Scientist: The target is thioredoxin reductase from Clostridiaceae, possibly just one domain of it: MYDIAIIGKGPAGISAAINANARNKKTIIFGGDSRKVLLSPSIPNYPGLPEITGMDFMSRLNEHLYKTDSVFVNKTVIAVYAMGDYFSIQAENDFYEAKKVILTTGVDFKKSIENEDTFLGNGISYCATCDAPLYKGKVVAVVGYNDESIEETKFLSQVCSKVYFVPMTKGNFDFAENVEIIKDVPVKFEGALKAEKLILKKSEVIADGFFVLKDSLPLSSLVPGLEVEGPHVKVNKNMETNIKGLYAAGDVTGKPYQIAKAVGEGQIAALNVSDEIS

The starting design is a 93-residue minibinder: GINVKVGAPELGEKNAFNIIIIVRDSEGENGILTLPFVAVIPKKEVKALSVEELTDIIMERVKERVRTKYGAELSEKVLEVVREKTRERLRSL

This is the structural model for those sequences.
């Protein structure tokens, strides 16, 4: 069992990991590099690093993180379950346990599709590697918000008889013949007991299952019972949520969406959570 | 095998119950079933009712959730493990 699990490997998450390690806490951190940071051509306002590129900034953060004793898991966390005196963390098909958790997932700027939450676990999945076996030889559809969705669609095309790919990202898509690209905008999911149809602005897709592949999951599905304020986790001055032992830091707690604020809140969360662990 | 975990986090003046069920067959394939917030019970009732009464309430919510969301029923073997782990968790409160 880990002392502290950190969900997200952006500036807030790395700051939290560094500070948790400085307190000799057994730490695990989940996720890949922050795309928002990586895509920044220049960061003009981080004190001490004038006009550093987002790529160079992430490289320095990762180099620092790699000098800690933190365990890295480059998997999408799909849920965090409060268990009372510990947390169970589902990363794809694997479960990890930690005494305390810090959420550093950023803000999901992608609007959820109507009925997406209604049919989650009932024909809609956030995880291709988790649920692909359920659809062996069947027809599936992918709503792809990121570059990882391209590789996951390639994987699904090897398992399923037919894959519809609905890109919500730009790219040059090179797929097998059983993948059909539909350049249209998702509107809503429809079905009876499970999702059966995805309505688009100009068309529709009928499939046996649906994958919504994006960087950030809705907070309500990620952490059952978490109090939110709009798209943000509600926290106090100590970065504590309504769930005992669960903290949040960075963009996920609210504006301003700034790297220095994220680094500062990540430190506050890690120091405060470490004081609760003997 | 059957691995069941029951969590009972405090949520204000209530206890929420989260149940994670993992079934592994002899070939290593997994069935994973998560029942977040399967029951939410006021702390007053948690204190007033016996462990067996609370276990019965939670087990009915488990059966109903599985039936309505998945159109299925858990095997008696899985239900027995869920019941025992629920009882254990309630004793620890």
């Amino acid at each position: 069992m880990y002392d502290i699990a950190i969900i997200g490997k952006g500036p807030a998450g790395i700051s939290a990991a560094i500070n948790a390690n400085a307190r000799n806490k057994k730490t695990i951190i989940f996720g890949g590099d922050s795309r928002k940071v990586l895509l920044s051509p220049s960061i003009p306002n981080y004190p001490g690093l004038p006009e550093i590129t987002g790529m160079d900034f992430m490289s320095r953060l990762n180099e620092h993180l790699y000098k800690t004793d933190s365990v890295f898991v480059n998997k999408t966390v799909i849920a965090v379950y409060a268990m009372g005196d510990y947390f169970s963390i589902q990363a794809e098909n694997d479960f990890y346990e930690a005494k305390k958790v810090i959420l550093t997932t950023g803000v999901d700027f992608k609007k959820s599709i109507e009925n997406e939450d209604t049919f989650l676990g009932n024909g809609i999945s956030y995880c291709a590697t988790c649920d692909a076996p359920l659809y062996k030889g069947k027809v599936v559809a992918v709503v792809g918000y990121n570059d990882e969705s391209i590789e996951e669609t390639k994987f699904l095309s090897q398992v399923c008889s037919k894959v519809y790919f609905v890109p919500m990202t730009k790219g040059n898509f090179d797929f097998a013949e059983n993948v059909e690209i539909i350049k249209d905008v998702p509107v809503k999911f429809e079905g009876a007991l499970k999702a059966e149809k995805l309505i688009l602005k100009k068309s529709e897709v009928i499939a046996d299952g649906f994958f919504v592949l994006k960087d950030s999951l809705p907070l309500s599905s990620l952490v059952p019972g978490l109090e939110v304020e709009g798209p943000h986790v509600k926290v106090n001055k100590n970065m504590e949520t309504n769930i005992k032992g669960l903290y949040a830091a960075g963009d996920v707690t609210g504006k301003p969406y700034q790297i220095a604020k994220a680094v500062g809140e990540g430190q506050i969360a890690a120091l405060n959570v470490s004081d609760e662990i003997s | 095998g059957i691995n069941v975990k029951v969590g009972a986090p405090e949520l204000g003046e209530k206890n929420a119950f989260n149940i994670i069920i993992i079934v592994r067959d002899s070939e290593g394939e997994n069935g994973i079933l998560t029942l977040p917030f399967v029951a939410v019970i006021p702390k007053k009732e948690v204190k007033a009712l016996s462990v067996e009464e609370l276990t019965d309430i939670i087990m009915e919510r488990v059966k109903e959730r599985v039936r309505t969301k998945y159109g299925a029923e858990l095997s008696e073997k899985v239900l027995e493990v869920v019941r025992e782990k629920t009882r254990e968790r309630l004793r620890s409160l």

Where does it sit?

Colleague: On target strands carrying Y81, A82, F95 and E97, and loops carrying M83, G84, N93, P224, G225 and I243. The binder meets them mainly with its three strands and a loop. Every structure and outcome here is computed, and none is measured.

Scientist: The first round changes P to I at position 36, in that binder loop. What happens?

Colleague: It ranks about the same, so the starting design remains the parent. Proline rests against the target's Y81 and P224, while isoleucine keeps only Y81. The binder resettles, with its I22 reaching the target's Y81 and M83 but its N18 losing a hydrogen bond to the backbone of A82. The gains and losses may roughly cancel.

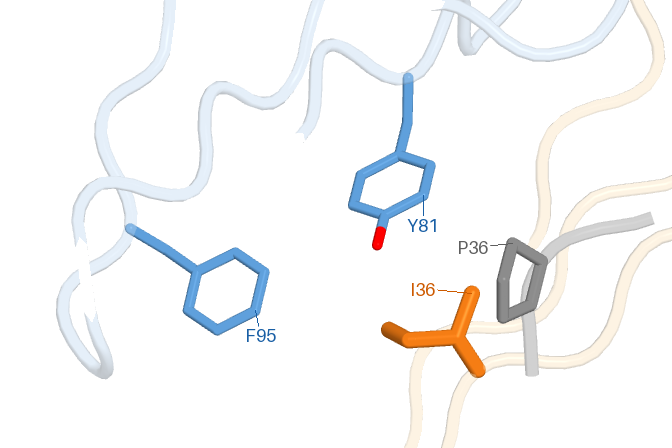
P to I at position 36 near target Y81 and F95, with the old binder laid onto the new pose, the old side chain gray, the new one orange and target residues blue. Dashes in these pictures mark polar contacts in a single prediction; only those that persist from model to model count as bonds in the text.

Scientist: And P to F at position 9, in the first strand?

Colleague: It ranks far better and becomes the parent. Proline touches the target's A82, whereas phenylalanine reaches I243 as well, and the binder's L11 now lies against target G225. The larger ring probably buries nonpolar surface that proline leaves uncovered. Removing proline may also suit the strand.

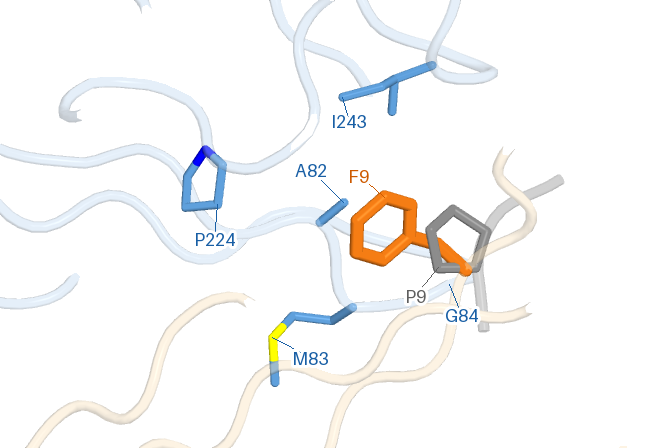
P to F at position 9, with target A82, M83, G84, P224 and I243.

Scientist: What about T to S at position 34, in the third strand, with F to E at loop position 37?

Colleague: Computed binding goes down sharply. Threonine hydrogen-bonds to the target's Y81 and nestles against both Y81 and F95, but serine only grazes Y81. Phenylalanine covers target P224 and G225, while glutamate hardly reaches G225, and the binder moves. Losing a methyl group and putting a charge on an uncharged patch could both hurt, and this pair cannot separate them.

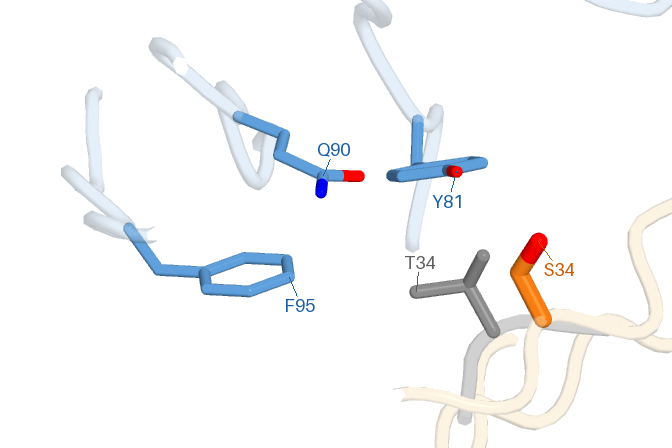
T to S at position 34, with target Y81, Q90 and F95.

Scientist: Next is K to Y at position 5 with N to F at position 18, in the first and second strands.

Colleague: That ranks far lower than the parent. Lysine's salt bridge to target E97 gives way to a faint brush with M83. Asparagine lies against target Y81 and hydrogen-bonds to the backbone of A82, which phenylalanine's side chain cannot do. Its ring ends up on G225, and in the altered pose the binder's T34 loses its hydrogen bond to Y81. Either mutation could be responsible.

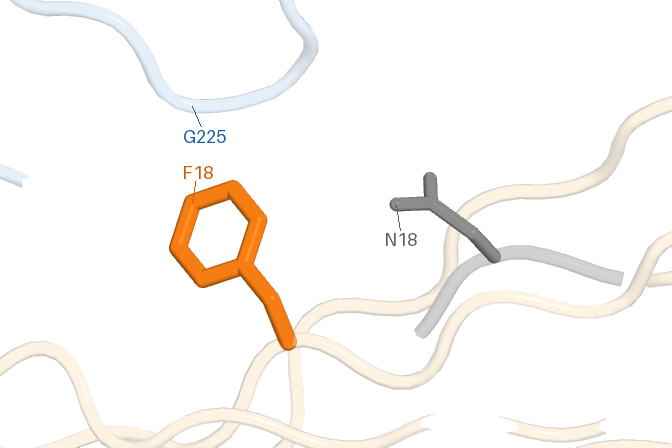
N to F at position 18 beside target G225, with the old binder laid onto the new pose.

Scientist: How does G to N at position 31, in the third strand, fare with F to M at position 37?

Colleague: The pair ranks better, and both mutations go into the new parent. Position 31 has no lasting target contact either way, and methionine covers the same target P224 and G225 as phenylalanine. The binder's Y70 also leaves target L134. These contacts don't explain the gain. A flexible methionine might fit more comfortably, or replacing glycine might steady the strand.

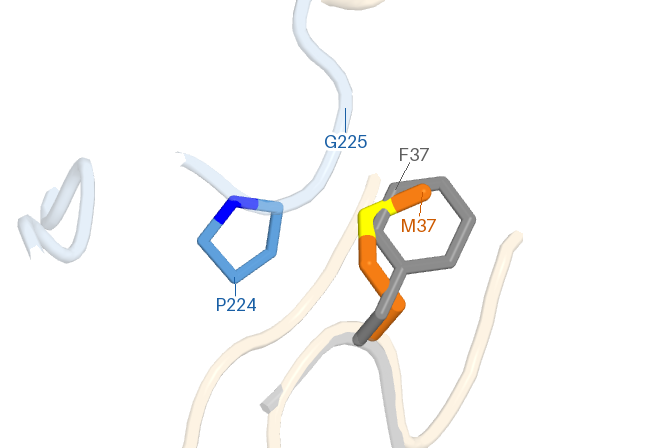
F to M at position 37, with target P224 and G225.

Scientist: Then V to L at position 6, in the first strand, with N to S at position 18?

Colleague: It ranks worse. Valine and leucine both just skim the target's M83. Serine keeps the hydrogen bond to the backbone of target A82, but leans on M83 instead of Y81. Asparagine may be the better length for bonding while touching that ring, though the leucine could contribute to the drop.

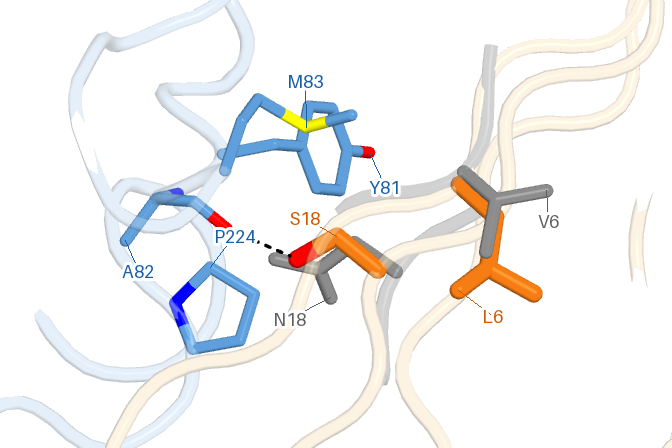
N to S at position 18 and V to L at position 6, with target Y81, A82, M83 and P224.

Scientist: What follows from I to E at position 32, in the third strand, and R to I at position 89, in the third helix?

Colleague: Computed binding goes down a long way. The parent's I32 sits against target N93 and F95, and its R89 hydrogen-bonds to the backbone of M83. Neither replacement holds a contact, and as the binder shifts, its N18 lets go of Y81 and A82. Glutamate is plausibly a poor partner for the F95 ring, but the two mutations are confounded.

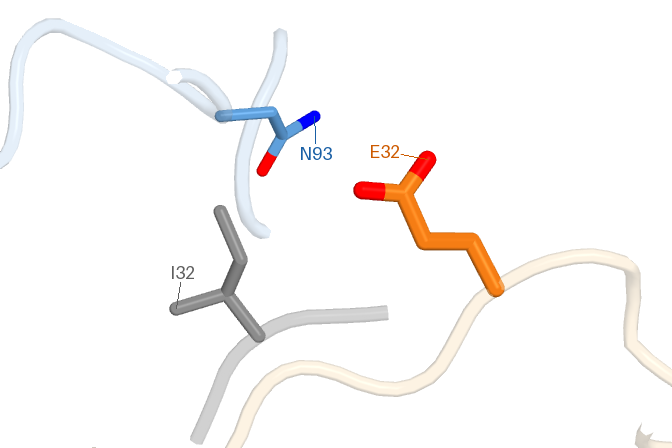
I to E at position 32 near target N93, with the old binder laid onto the new pose.

Scientist: And A to L at position 8, in the first strand, with P to F at position 36?

Colleague: That ranks far worse. Leucine keeps alanine's backbone hydrogen bond with target M83 and adds one with G84. Phenylalanine touches target Y81 and P224, as proline does. The binder's R89 loses its bond to M83, while its K69 and Y70 reach target G121 and L134. The contacts give no clear reason for so large a fall, though the added bulk may strain the fit.

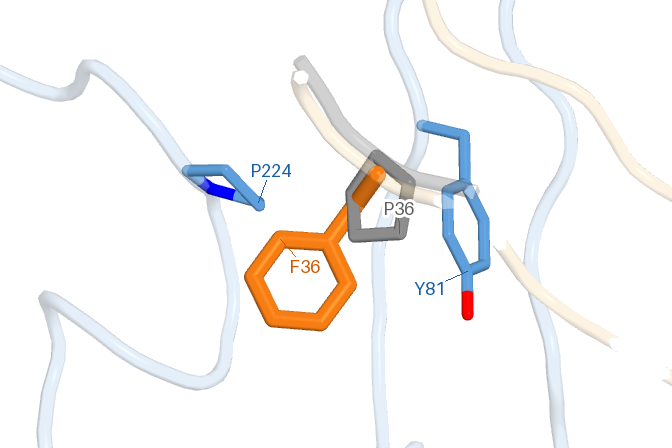
P to F at position 36, with target Y81 and P224.

Scientist: Now K to F at position 5, with I to A at position 20 in the second strand.

Colleague: It ranks far lower, and the prediction cannot place the binder reliably. In the parent, I20 lies against the target's Y81, M83 and F95. Alanine would probably leave a hollow in that nonpolar cluster, and phenylalanine cannot replace lysine's salt bridge to target E97. Both may matter.

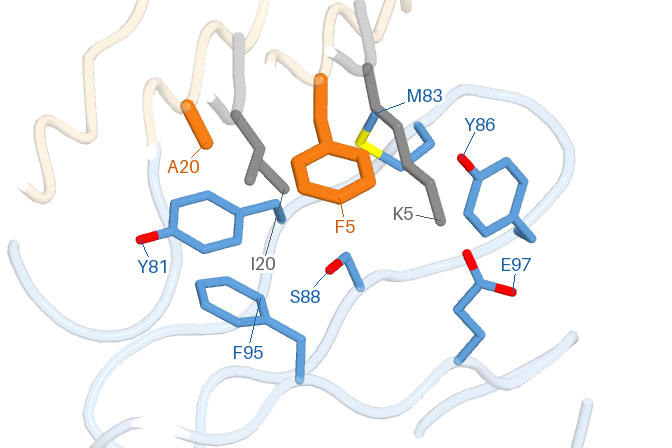
I to A at position 20 and K to F at position 5, with target Y81, M83, Y86, S88, F95 and E97.

Scientist: What about K to L at position 5, with N to S at position 18?

Colleague: Computed binding goes down. Leucine trades the salt bridge for glancing contact with target M83, Y86 and E97, and serine this time keeps none of asparagine's hold on Y81 and A82. Both designs with S18 rank lower, which casts suspicion on it without isolating it. The drop is less severe than with the aromatic replacements of K5, so losing the salt bridge probably doesn't explain those alone.

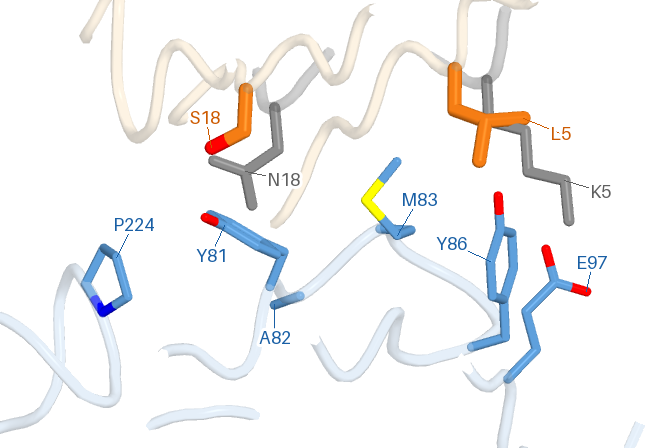
K to L at position 5 and N to S at position 18, with target Y81, A82, M83, Y86, E97 and P224.

Scientist: And F to Y at position 9?

Colleague: The ranking holds level, so the parent keeps phenylalanine. Tyrosine preserves the contacts with target A82 and I243 and adds a hydrogen bond to the backbone of P224. The ring seems to do the work, and the new bond may only repay the cost of taking the hydroxyl out of water.

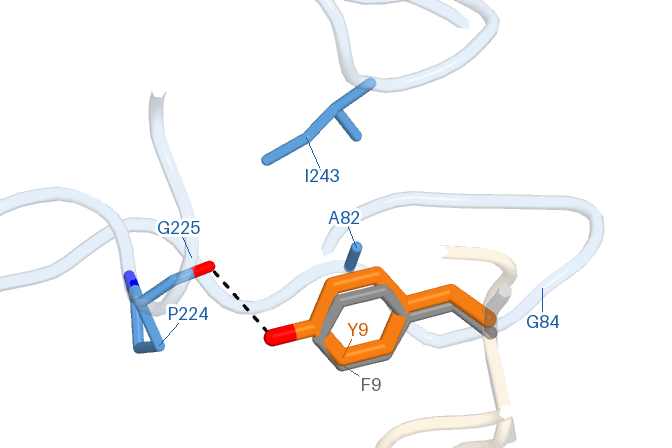
F to Y at position 9, with target A82, G84, P224, G225 and I243.

Scientist: How about R to F at position 89?

Colleague: Computed binding is essentially unchanged, and the arginine stays. Its hydrogen bond to the backbone of target M83 becomes a light touch, while the binder's A8 gains a backbone bond with G84 and its F9 reaches G225. That arginine bond appears replaceable, which points toward the glutamate at position 32 as the likelier problem in the earlier pair.

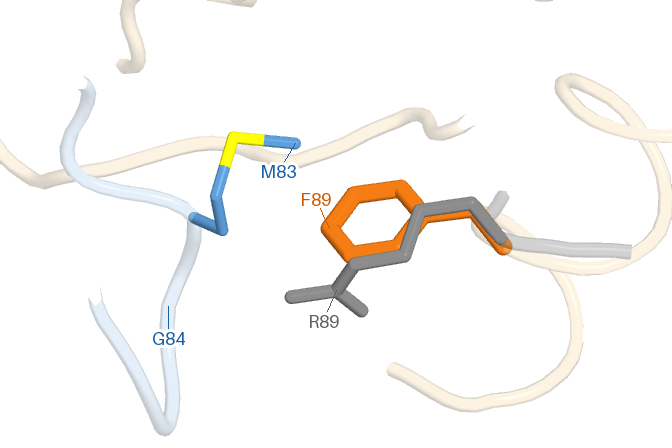
R to F at position 89, with target M83 and G84.

Scientist: Then I to V at position 32?

Colleague: It ranks about even with the parent and isn't carried forward. Valine meets target N93 and F95 just as isoleucine does. A branched nonpolar side chain apparently suffices here, even one carbon smaller.

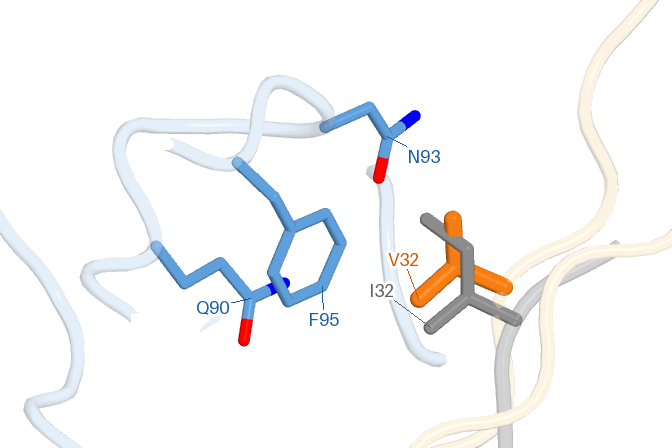
I to V at position 32, with target Q90, N93 and F95.

Scientist: What of K to P at position 5, with R to K at position 65 in the second helix?

Colleague: The pair ranks far worse, with no trustworthy placement of the binder. Its R65 has no stable target contact in the parent, and lysine keeps the charge. Proline looks more disruptive, since it cannot pair with target E97 and lacks the backbone NH that a strand often needs.

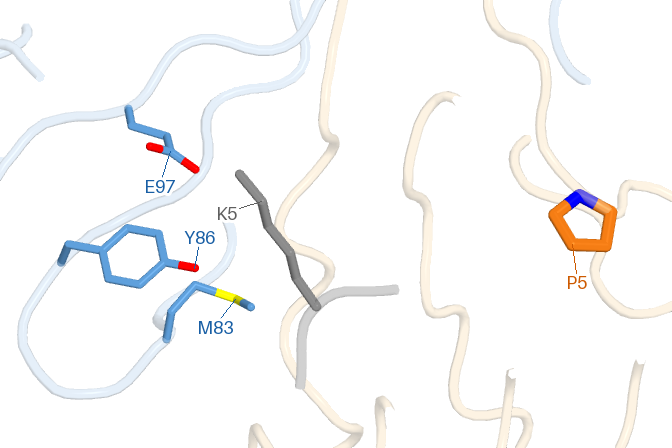
K to P at position 5 near target M83, Y86 and E97, with the variant laid onto the earlier design's pose.

Scientist: And K to P at position 5 on its own?

Colleague: Computed binding again goes down steeply, and the pose is uncertain, so proline is enough without the mutation at position 65. Since the design with leucine here also lacks the salt bridge to target E97 yet suffers less, distortion of the strand is probably part of the cost.

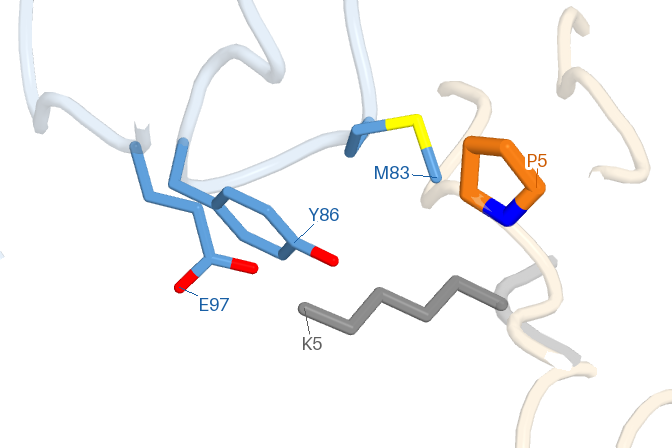
K to P alone at position 5 near target M83, Y86 and E97, with the variant laid onto the earlier design's pose.

Scientist: What does I to D at position 20 do?

Colleague: It ranks far lower, and no dependable pose emerges. A short, charged side chain replaces the isoleucine lying among target Y81, M83 and F95. Burying a carboxylate there is likely costly, and aspartate is also a poor strand former. Together with the alanine design, this suggests the position needs nonpolar bulk.

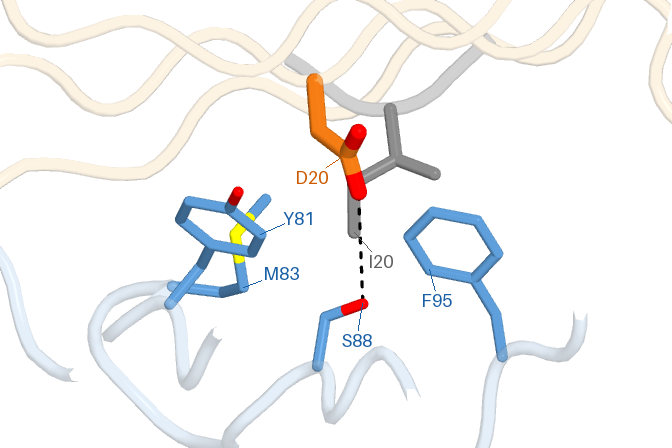
I to D at position 20, with target Y81, M83, S88 and F95.

Scientist: Which design comes out best overall?

Colleague: The one with P to F at position 9, G to N at position 31 and F to M at position 37. It ranks far better than the start, and its predicted interface is confident. Its sequence is: GINVKVGAFELGEKNAFNIIIIVRDSEGENNILTLPMVAVIPKKEVKALSVEELTDIIMERVKERVRTKYGAELSEKVLEVVREKTRERLRSL

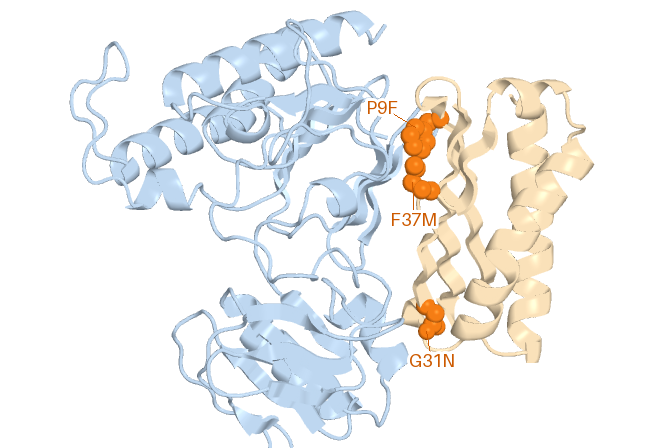
The whole final complex, with the target pale blue, the binder pale orange and the side chains that differ from the start as orange spheres.

Scientist: So what does this target want from a binder?

Colleague: The predictions favor nonpolar cover for the target's Y81, M83 and F95. On the binder, that means I20 in the middle, I22 beside it, isoleucine or valine at position 32, and T34, which also hydrogen-bonds to Y81. They favor an aromatic ring at position 9 against target A82 and I243, the clearest single gain. The target's P224 and G225 suit P36 and M37 in the binder loop, though methionine's advantage is not separated from that of N31.

Around these, the best design uses K5 to pair with target E97, N18 to bond to the backbone of A82, and the backbone of A8 to bond to M83. Position 89 seems more forgiving.

The predictions argue against proline at position 5 and aspartate at position 20. With less certainty, because the mutations come in pairs, they also disfavor acidic residues at 32 and 37, smaller side chains at 18, 20 and 34, and added bulk at 5, 8, 18 and 36.